# A helical minibinder against a PTS subunit IIB

The target was the PTS lactose transporter subunit IIB from a Thermoproteota archaeon, possibly a single domain of that protein.

Target sequence: MAEGNAYFELHLLFIIATKDMGDSEVSSKREVRILVACGTAIATATLVATKIEERFRKMNIPVSVARCKAFEVAGKVEVFKPDVIVANTPVSERDAKGIPIINGFPFITGIGEDEAVEQILKAIGLKQE

Starting design: SPFDISEKELERLAYEIFDIVEEQDLSKDTLRRILSDLERYAERFPNNEILLHVIVFVKRRIQ

Structure prediction before any mutation:
């Protein structure tokens, strides 16, 4: 029950609450969209994406993870419409267009990975405050 | 040199170092020099998470 700390027990109420707090909304497909942004280190973007997919699968939360380089972020935001950006490269607020940005390095080093997942869940409204 | 930099500029440098170290096959001697510079910066900004993660990444690459 309540996988991801808020997934089932609070799914409706927290979808409404995240709309109030950040205007994030889980789609009717119930799929979270995460954009991983990297500099030139594409291989680590793949590692980060894989770790996010694994963590979300274990929580039974459907996820779609896309990857892009830093210079592609603004265009990818427009096309992919991510709920959150996980970044291993600087991403400007202008390029992010109001989408929350989470530090991706914990997925690379393995230090603070649980906290990074928690930050992602909070940013998209699937974690109880 | 730009070693009188702000914490924000140091973060940008750390991101650049990460990209270079991850993408290129640098010698262990070069990696040790990079690490020495990073650790000097870490003394000035001991709670900077980007810098700390990049230091860990470089250390593992040396081993």
């Amino acid at each position: 029950m309540a996988e991801g700390n808020a997934y089932f027990e609070l799914h409706l109420l927290f979808i409404i609450a995240t709309k109030d707090m950040g205007d994030s909304e889980v789609s009717s497909k119930r799929e979270v969209r995460i954009l991983v942004a990297c500099g030139t280190a594409i291989a680590t973007a793949t590692l980060v994406a894989t770790k996010i997919e694994e963590r979300f699968r274990k929580m039974n939360i459907p996820v779609s993870v896309a990857r892009c380089k830093a210079f592609e972020v603004a265009g990818k935001v427009e096309v992919f419409k991510p709920d959150v950006i996980v970044a291993n490269t600087p991403v400007s607020e202008r390029d992010a267009k109001g989408i929350p940005i989470i530090n991706g390095f914990p997925f690379i080093t393995g230090i603070g990975e649980d906290e990074a997942v928690e930050q992602i869940l909070k940013a998209i409204g699937l974690k109880q405050e | 040199s730009p070693f009188d930099i702000s914490e924000k500029e140091l973060e940008r440098l750390a991101y650049e170092i990460f990209d270079i170290v991850e993408e290129q096959d640098l010698s262990k001697d070069t990696l040790r020099r990079i690490l020495s510079d990073l650790e000097r910066y870490a003394e000035r900004f001991p709670n900077n998470e980007i810098l700390l993660h990049v230091i860990v990444f470089v250390k593992r690459r040396i081993q």

The 63-residue binder met the target through helices 1 and 3. On helix 1, Y15 lay against target N88, T89, P90 and F105, and F18 against target A41, T44, F105 and I108. Binder D19, E22 and E23 lined the target's G39–T44 segment. On helix 3, I50, H53 and V54 gathered around target F105, while H53, V56, F57 and R60 covered the target stretch from P106 to I111.

All structures and all verdicts on binding came from computation, not measurement. Each candidate was compared with its parent, the best design up to that point.

## 1. D19E + D25P + I50M

This combination was predicted to impair binding. The longer E19 added hydrogen bonds to target T40 and the backbone of A41, M50 still rested on target F105, and loop position 25 stayed off the interface. The contacts did not explain the decline, and extra hydrogen bonds were no guarantee of improvement.

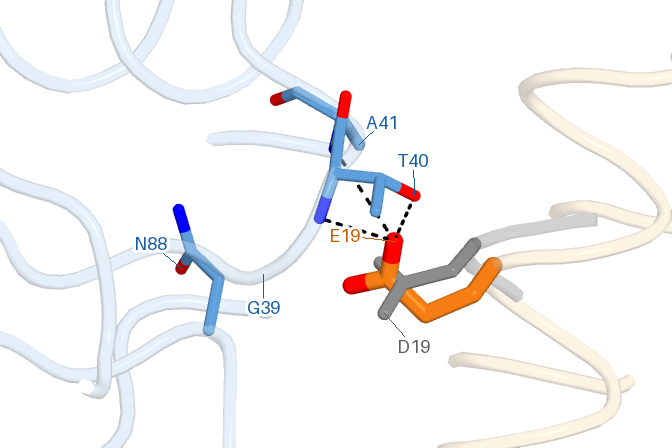
Binder D19E near target G39, T40, A41 and N88, with the old side chain gray, the new one orange and target residues blue. These views use one predicted model apiece and draw its polar contacts as dashes; the discussion ignores those that don't recur across predictions.

## 2. F18M + D19N + F57Y

The calculation strongly disfavored F18M + D19N + F57Y and found no reliable binding arrangement. In the parent, F18 had bridged the target's A41–T44 and F105–I108 segments, D19 had touched target G39, and F57 target I108. Trading a flat ring for flexible methionine may have loosened that bridge, though the substitutions could not be separated.

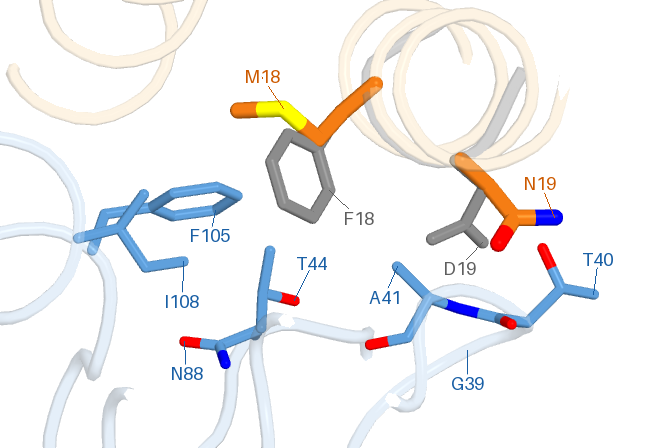
Binder F18M and D19N, overlaid on the parent's pose, near target G39, T40, A41, T44, F105 and I108.

## 3. S1N + R12L + R40H

These substitutions were predicted to be tolerated, and the parent was kept. None of the original binder residues had touched the target steadily. L12 on helix 1 now reached target P90, but the added nonpolar contact came with no net benefit.

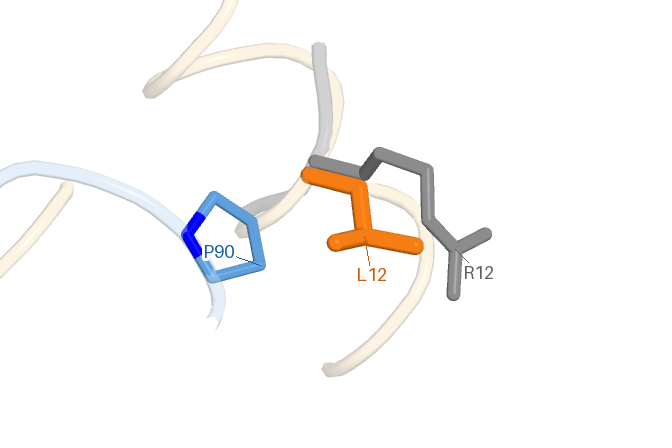
Binder R12L beside target P90.

## 4. E23S + H53N + F57G

This candidate was predicted to impair binding severely, and its placement became uncertain. Binder E23 had hydrogen-bonded to target T40, and H53 to target T109 while also lying against F105, P106 and I111. All three replacements were smaller, probably leaving gaps, and glycine both removed the ring beside target I108 and could have weakened helix 3.

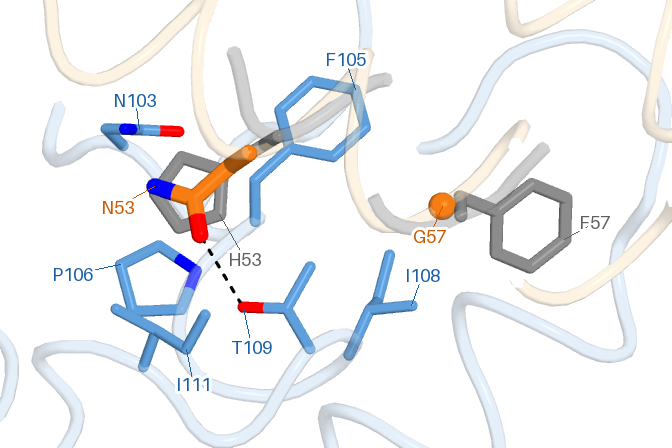
Binder H53N and F57G near target F105, P106, I108, T109 and I111.

## 5. Y15V + F18M + D19T

Y15V + F18M + D19T was strongly disfavored by the calculation, with no trustworthy model of the complex. Both helix 1 rings that had met target F105 were gone, along with the aspartate beside target G39. Valine was probably too short to span the target's N88–P90 loop as tyrosine had.

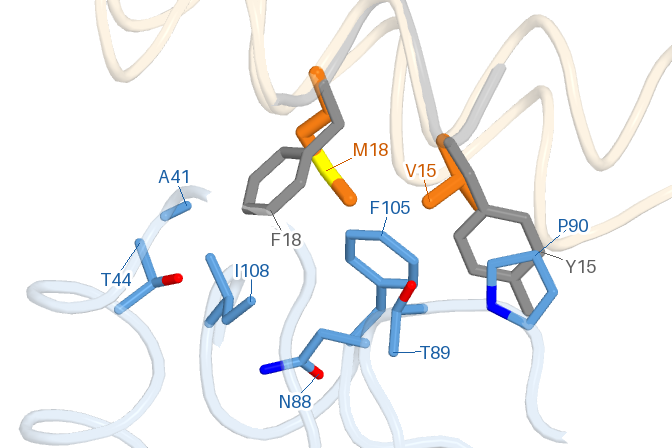
Binder F18M and Y15V, overlaid on the parent's pose, near target T44, N88, P90, F105 and I108.

## 6. F18L

On its own, F18L was predicted to be highly damaging, and the binder could no longer be placed with confidence. Leucine preserved nonpolar character, so the site among target A41, T44, F105 and I108 apparently needed the size or flat shape of phenylalanine as well.

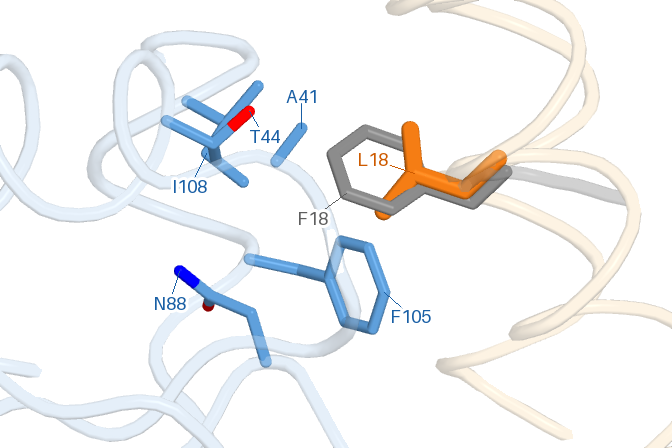
Binder F18L among target A41, T44, N88, F105 and I108.

## 7. Y15Q + D19G + R60N

The calculation weighed heavily against this set and left its binding mode unresolved. Binder Y15 had covered target N88–P90, D19 had touched target G39, and R60 had hydrogen-bonded to the backbone of target T109. A lost ring, a glycine within helix 1 and a shorter reach from helix 3 were all plausible causes.

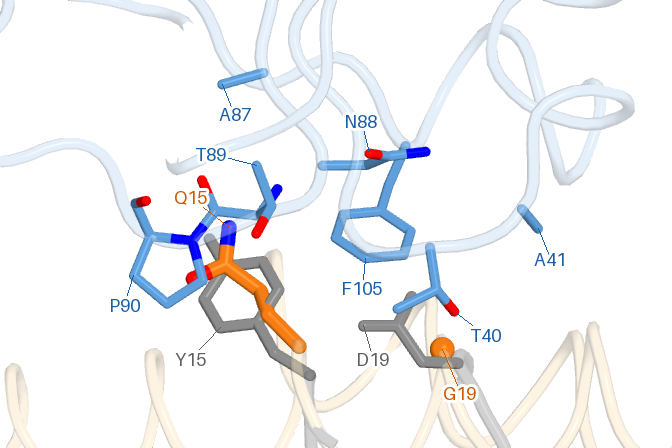
Binder Y15Q and D19G near target T40, A41, N88, T89, P90 and F105.

## 8. I50L

I50L was predicted to impair binding. Leucine still met target F105, but neighboring binder V54 lost its contact with that ring. Since the two isomers differ in where they branch, the fit around F105 seemed to depend on shape, which might also have counted against methionine in candidate 1.

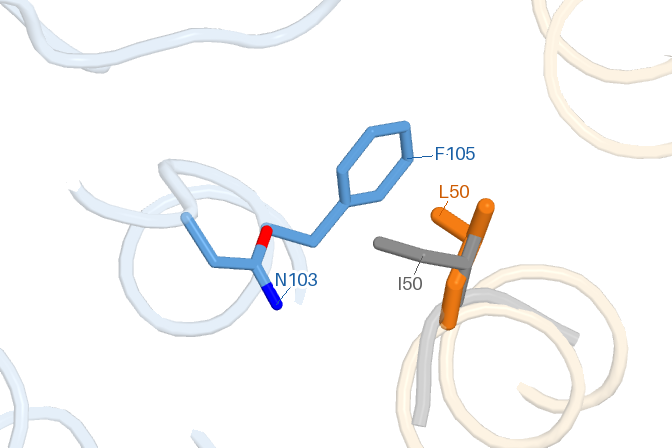
Binder I50L near target N103 and F105.

## 9. D25P

The calculation was indifferent to D25P, so the parent stood. Neither residue at this binder loop position touched the target steadily. By inference, the decline in candidate 1 came from D19E, I50M or both.

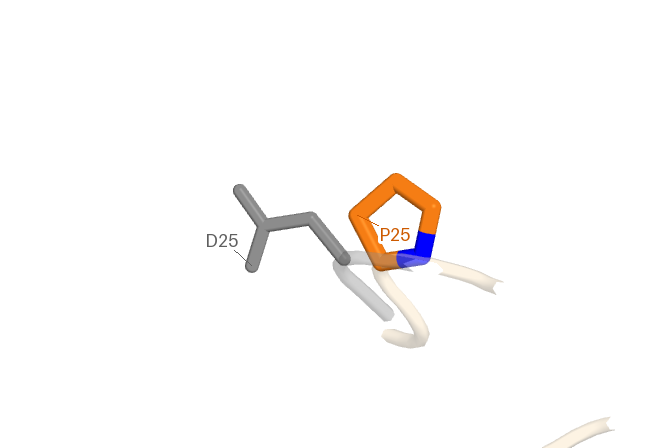
Binder D25P, with no target residue close enough to be drawn.

## 10. L10A + R12N + F57Y

This trio was predicted to be advantageous and became the new parent. Y57 kept an aromatic ring against target I108, N12 grazed target P90, and position 10 remained away from the target. Elsewhere, binder E22 exchanged its packing against target T44 for a hydrogen bond. No single substitution could be credited, but tyrosine's acceptance here made it an unlikely culprit in candidate 2.

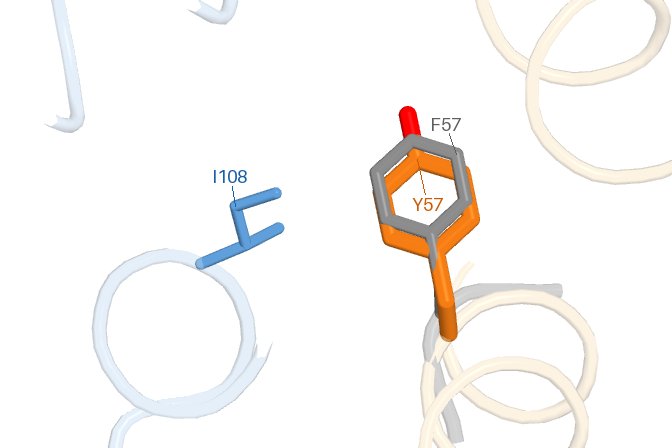
Binder F57Y beside target I108.

## 11. E23S + H53F + R60N

A large impairment of binding was predicted for this candidate, which had no dependable docked structure. In the parent, binder E23 had hydrogen-bonded to target T40 and A41, and H53 and R60 to target T109. Phenylalanine kept a ring but lacked histidine's hydrogen-bonding nitrogens, and the shorter serine and asparagine may have been unable to reach their partners.

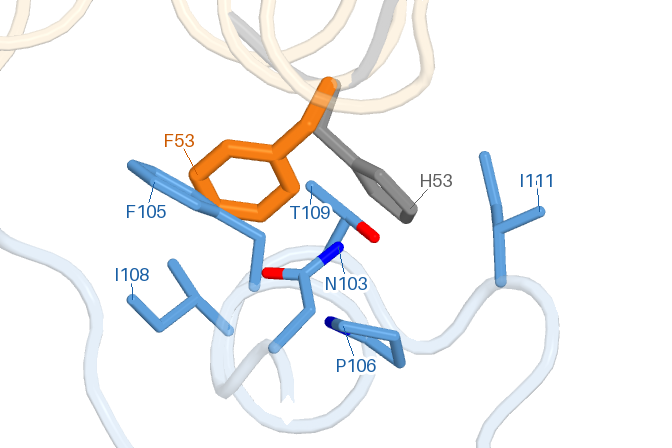
Binder H53F, overlaid on the parent's pose, near target F105, P106, I108, T109 and I111.

## 12. E16A + A42Y + E49Q

The calculation favored E16A + A42Y + E49Q, and all three were carried forward. Binder positions 16 and 42 made no steady target contact, and Q49 only brushed target N103, as E49 had. Binder D19 gained packing against target T40. Removing two negative charges or steadying the binder's fold might have helped, but the contacts offered little explanation.

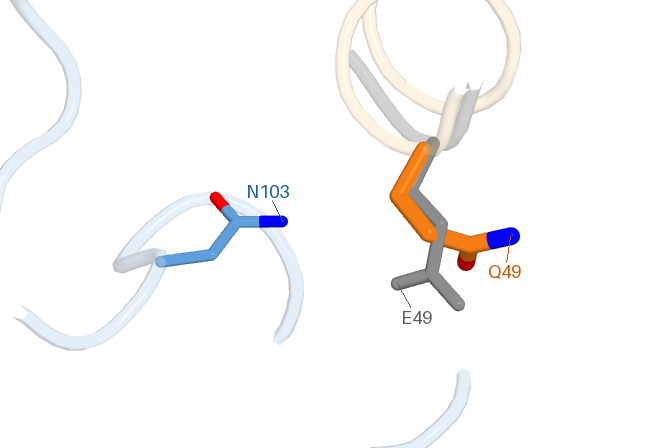
Binder E49Q beside target N103.

## 13. E23N + Q49T + H53V

These changes were predicted to be very damaging, and no convincing complex emerged. Binder Q49 had been marginal, whereas E23 had hydrogen-bonded to target T40 and H53 had sat among target F105, P106, T109 and I111. Valine could supply neither histidine's ring nor its hydrogen bond, a likely contributor to the loss.

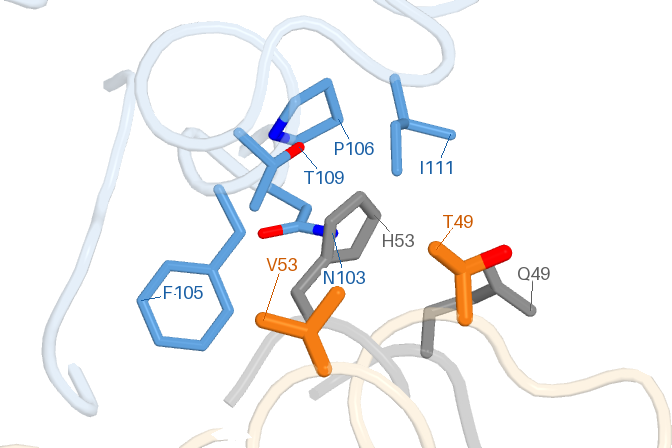
Binder H53V and Q49T near target N103, F105, P106, T109 and I111.

## 14. S1N + N12R + D19E

This candidate was disfavored by the calculation. Position 1 stayed clear of the target, and restoring R12 removed the light touch on target P90. E19 met target G39 but lost the packing that D19 had made against T40. Together with candidate 1, this hinted that the shorter aspartate suited the loop better, although D19E was not isolated.

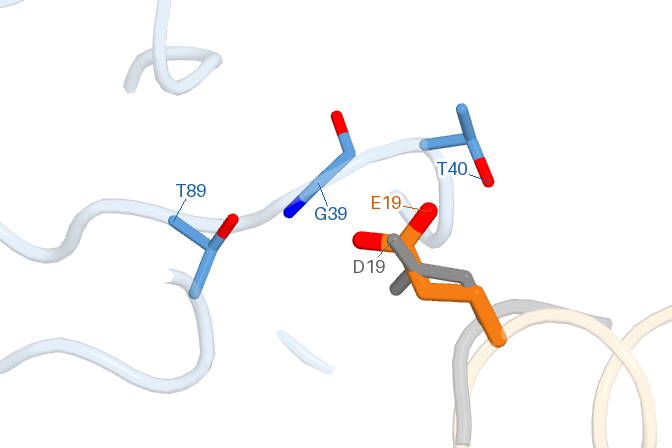
Binder D19E near target G39, T40 and T89.

## 15. E22N

E22N was predicted to improve binding and was adopted into the parent. Asparagine stayed against target A41 but gave up glutamate's hydrogen bond to target T44. A shorter, neutral side chain may have been easier to accommodate there, since partly burying a carboxylate can cost more than a hydrogen bond repays.

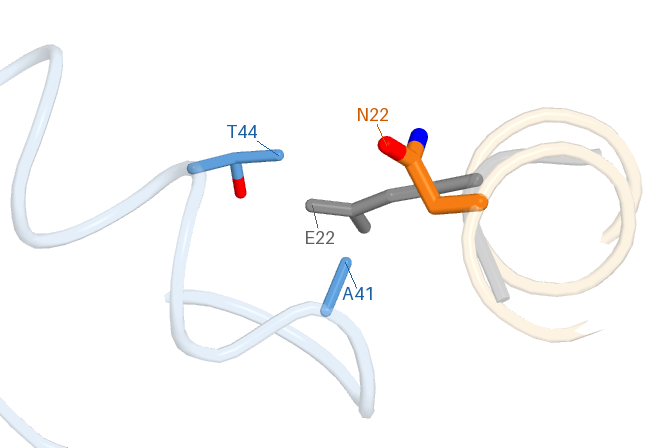
Binder E22N beside target A41 and T44.

## 16. V54S

The calculation strongly disfavored V54S. Valine had pressed against target F105, whereas serine scarcely reached it. A small polar group probably left the ring poorly covered, which suggested that even this modest nonpolar contact on helix 3 mattered greatly.

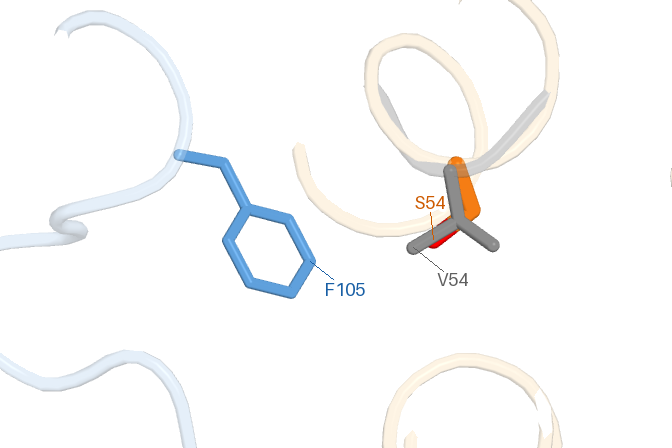
Binder V54S beside target F105.

## 17. D19E + H53N + Y57F

Binding was predicted to be greatly impaired by this combination. N53 kept the hydrogen bond to target T109 but no longer reached I111, and F57 remained against target I108. E19 added hydrogen bonds to target G39 and T40 while losing packing on T40, and binder N22 traded its contact with target A41 for a hydrogen bond to T44. The polar gains apparently could not offset the reduced packing.

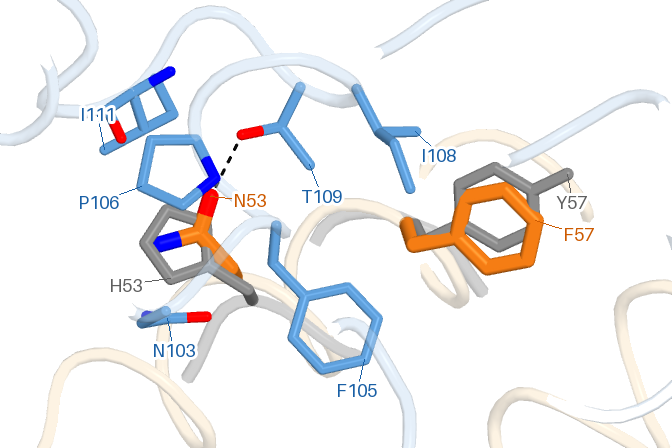
Binder H53N and Y57F near target F105, P106, I108, T109 and I111.

## 18. R60Q

R60Q was predicted to be severely damaging. Glutamine preserved the hydrogen bond to the backbone of target T109 but lost arginine's packing against that residue. Across the interface, binder D19 also came away from target T40. Arginine's length, and perhaps its charge, seemed to help seat the whole binder.

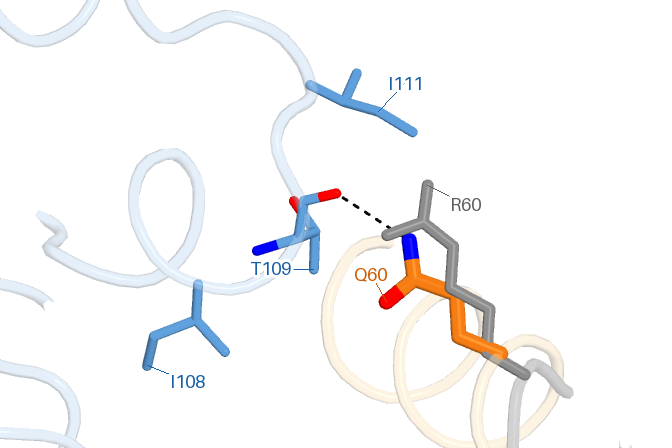
Binder R60Q near target I108, T109 and I111.

## 19. F18I + V54A + R60F

This set was heavily disfavored, and the calculation could not position the binder reliably. Isoleucine removed the ring that had met target T44, F105 and I108, alanine shrank the side chain facing target F105, and phenylalanine could not hydrogen-bond to target T109. Each position had already proved sensitive to a single substitution, so all three may have contributed.

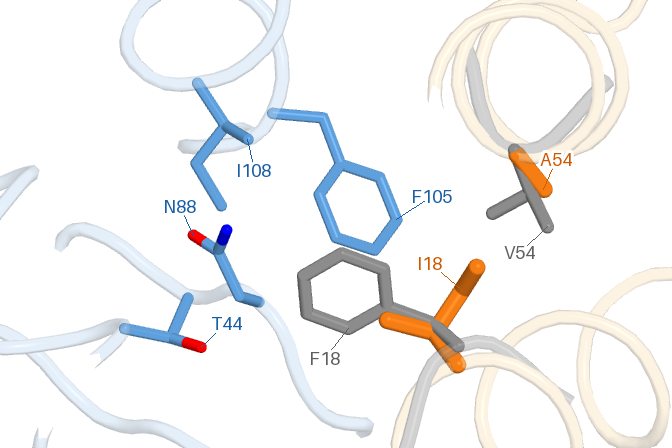
Binder F18I and V54A near target T44, N88, F105 and I108.

## The resulting design

Candidate 15 was the best overall, carrying L10A + R12N + E16A + E22N + A42Y + E49Q + F57Y. The calculation favored it by a wide margin over the starting design and modelled its interface with confidence.

Final sequence: SPFDISEKEAENLAYAIFDIVNEQDLSKDTLRRILSDLERYYERFPNNQILLHVIVYVKRRIQ

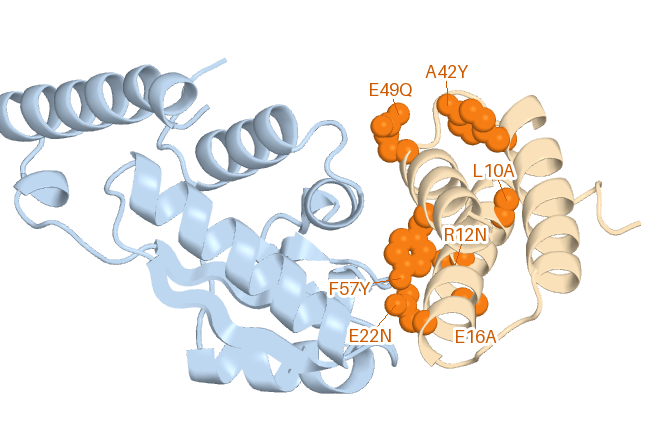
The whole final complex, with the target pale blue, the binder pale orange and side chains that differ from the start as orange spheres.

## What this target wanted from a binder

The predictions favored a closely shaped nonpolar surround for target F105: phenylalanine at binder position 18, isoleucine at 50 and valine at 54, each supported by a single substitution. Binder Y15 completed this surround and covered target N88–P90, although it was only ever replaced alongside other residues.

Along target P106–I111, the preferred designs combined packing with hydrogen bonding. Binder H53 and R60 did both at target T109, with direct evidence for arginine and only combined substitutions supporting histidine. An aromatic ring at binder position 57 met target I108, while binder V56, never varied, covered target T109 and I111.

Beside target G39–T44, the predictions favored a short, neutral asparagine at binder position 22 and, less certainly, retention of binder D19 and E23. The gains came from the rim of the interface or beyond it, with the core left nearly intact. The calculations argued against shrinking or reshaping the side chains around target F105, and against counting on hydrogen bonds to make up for lost packing.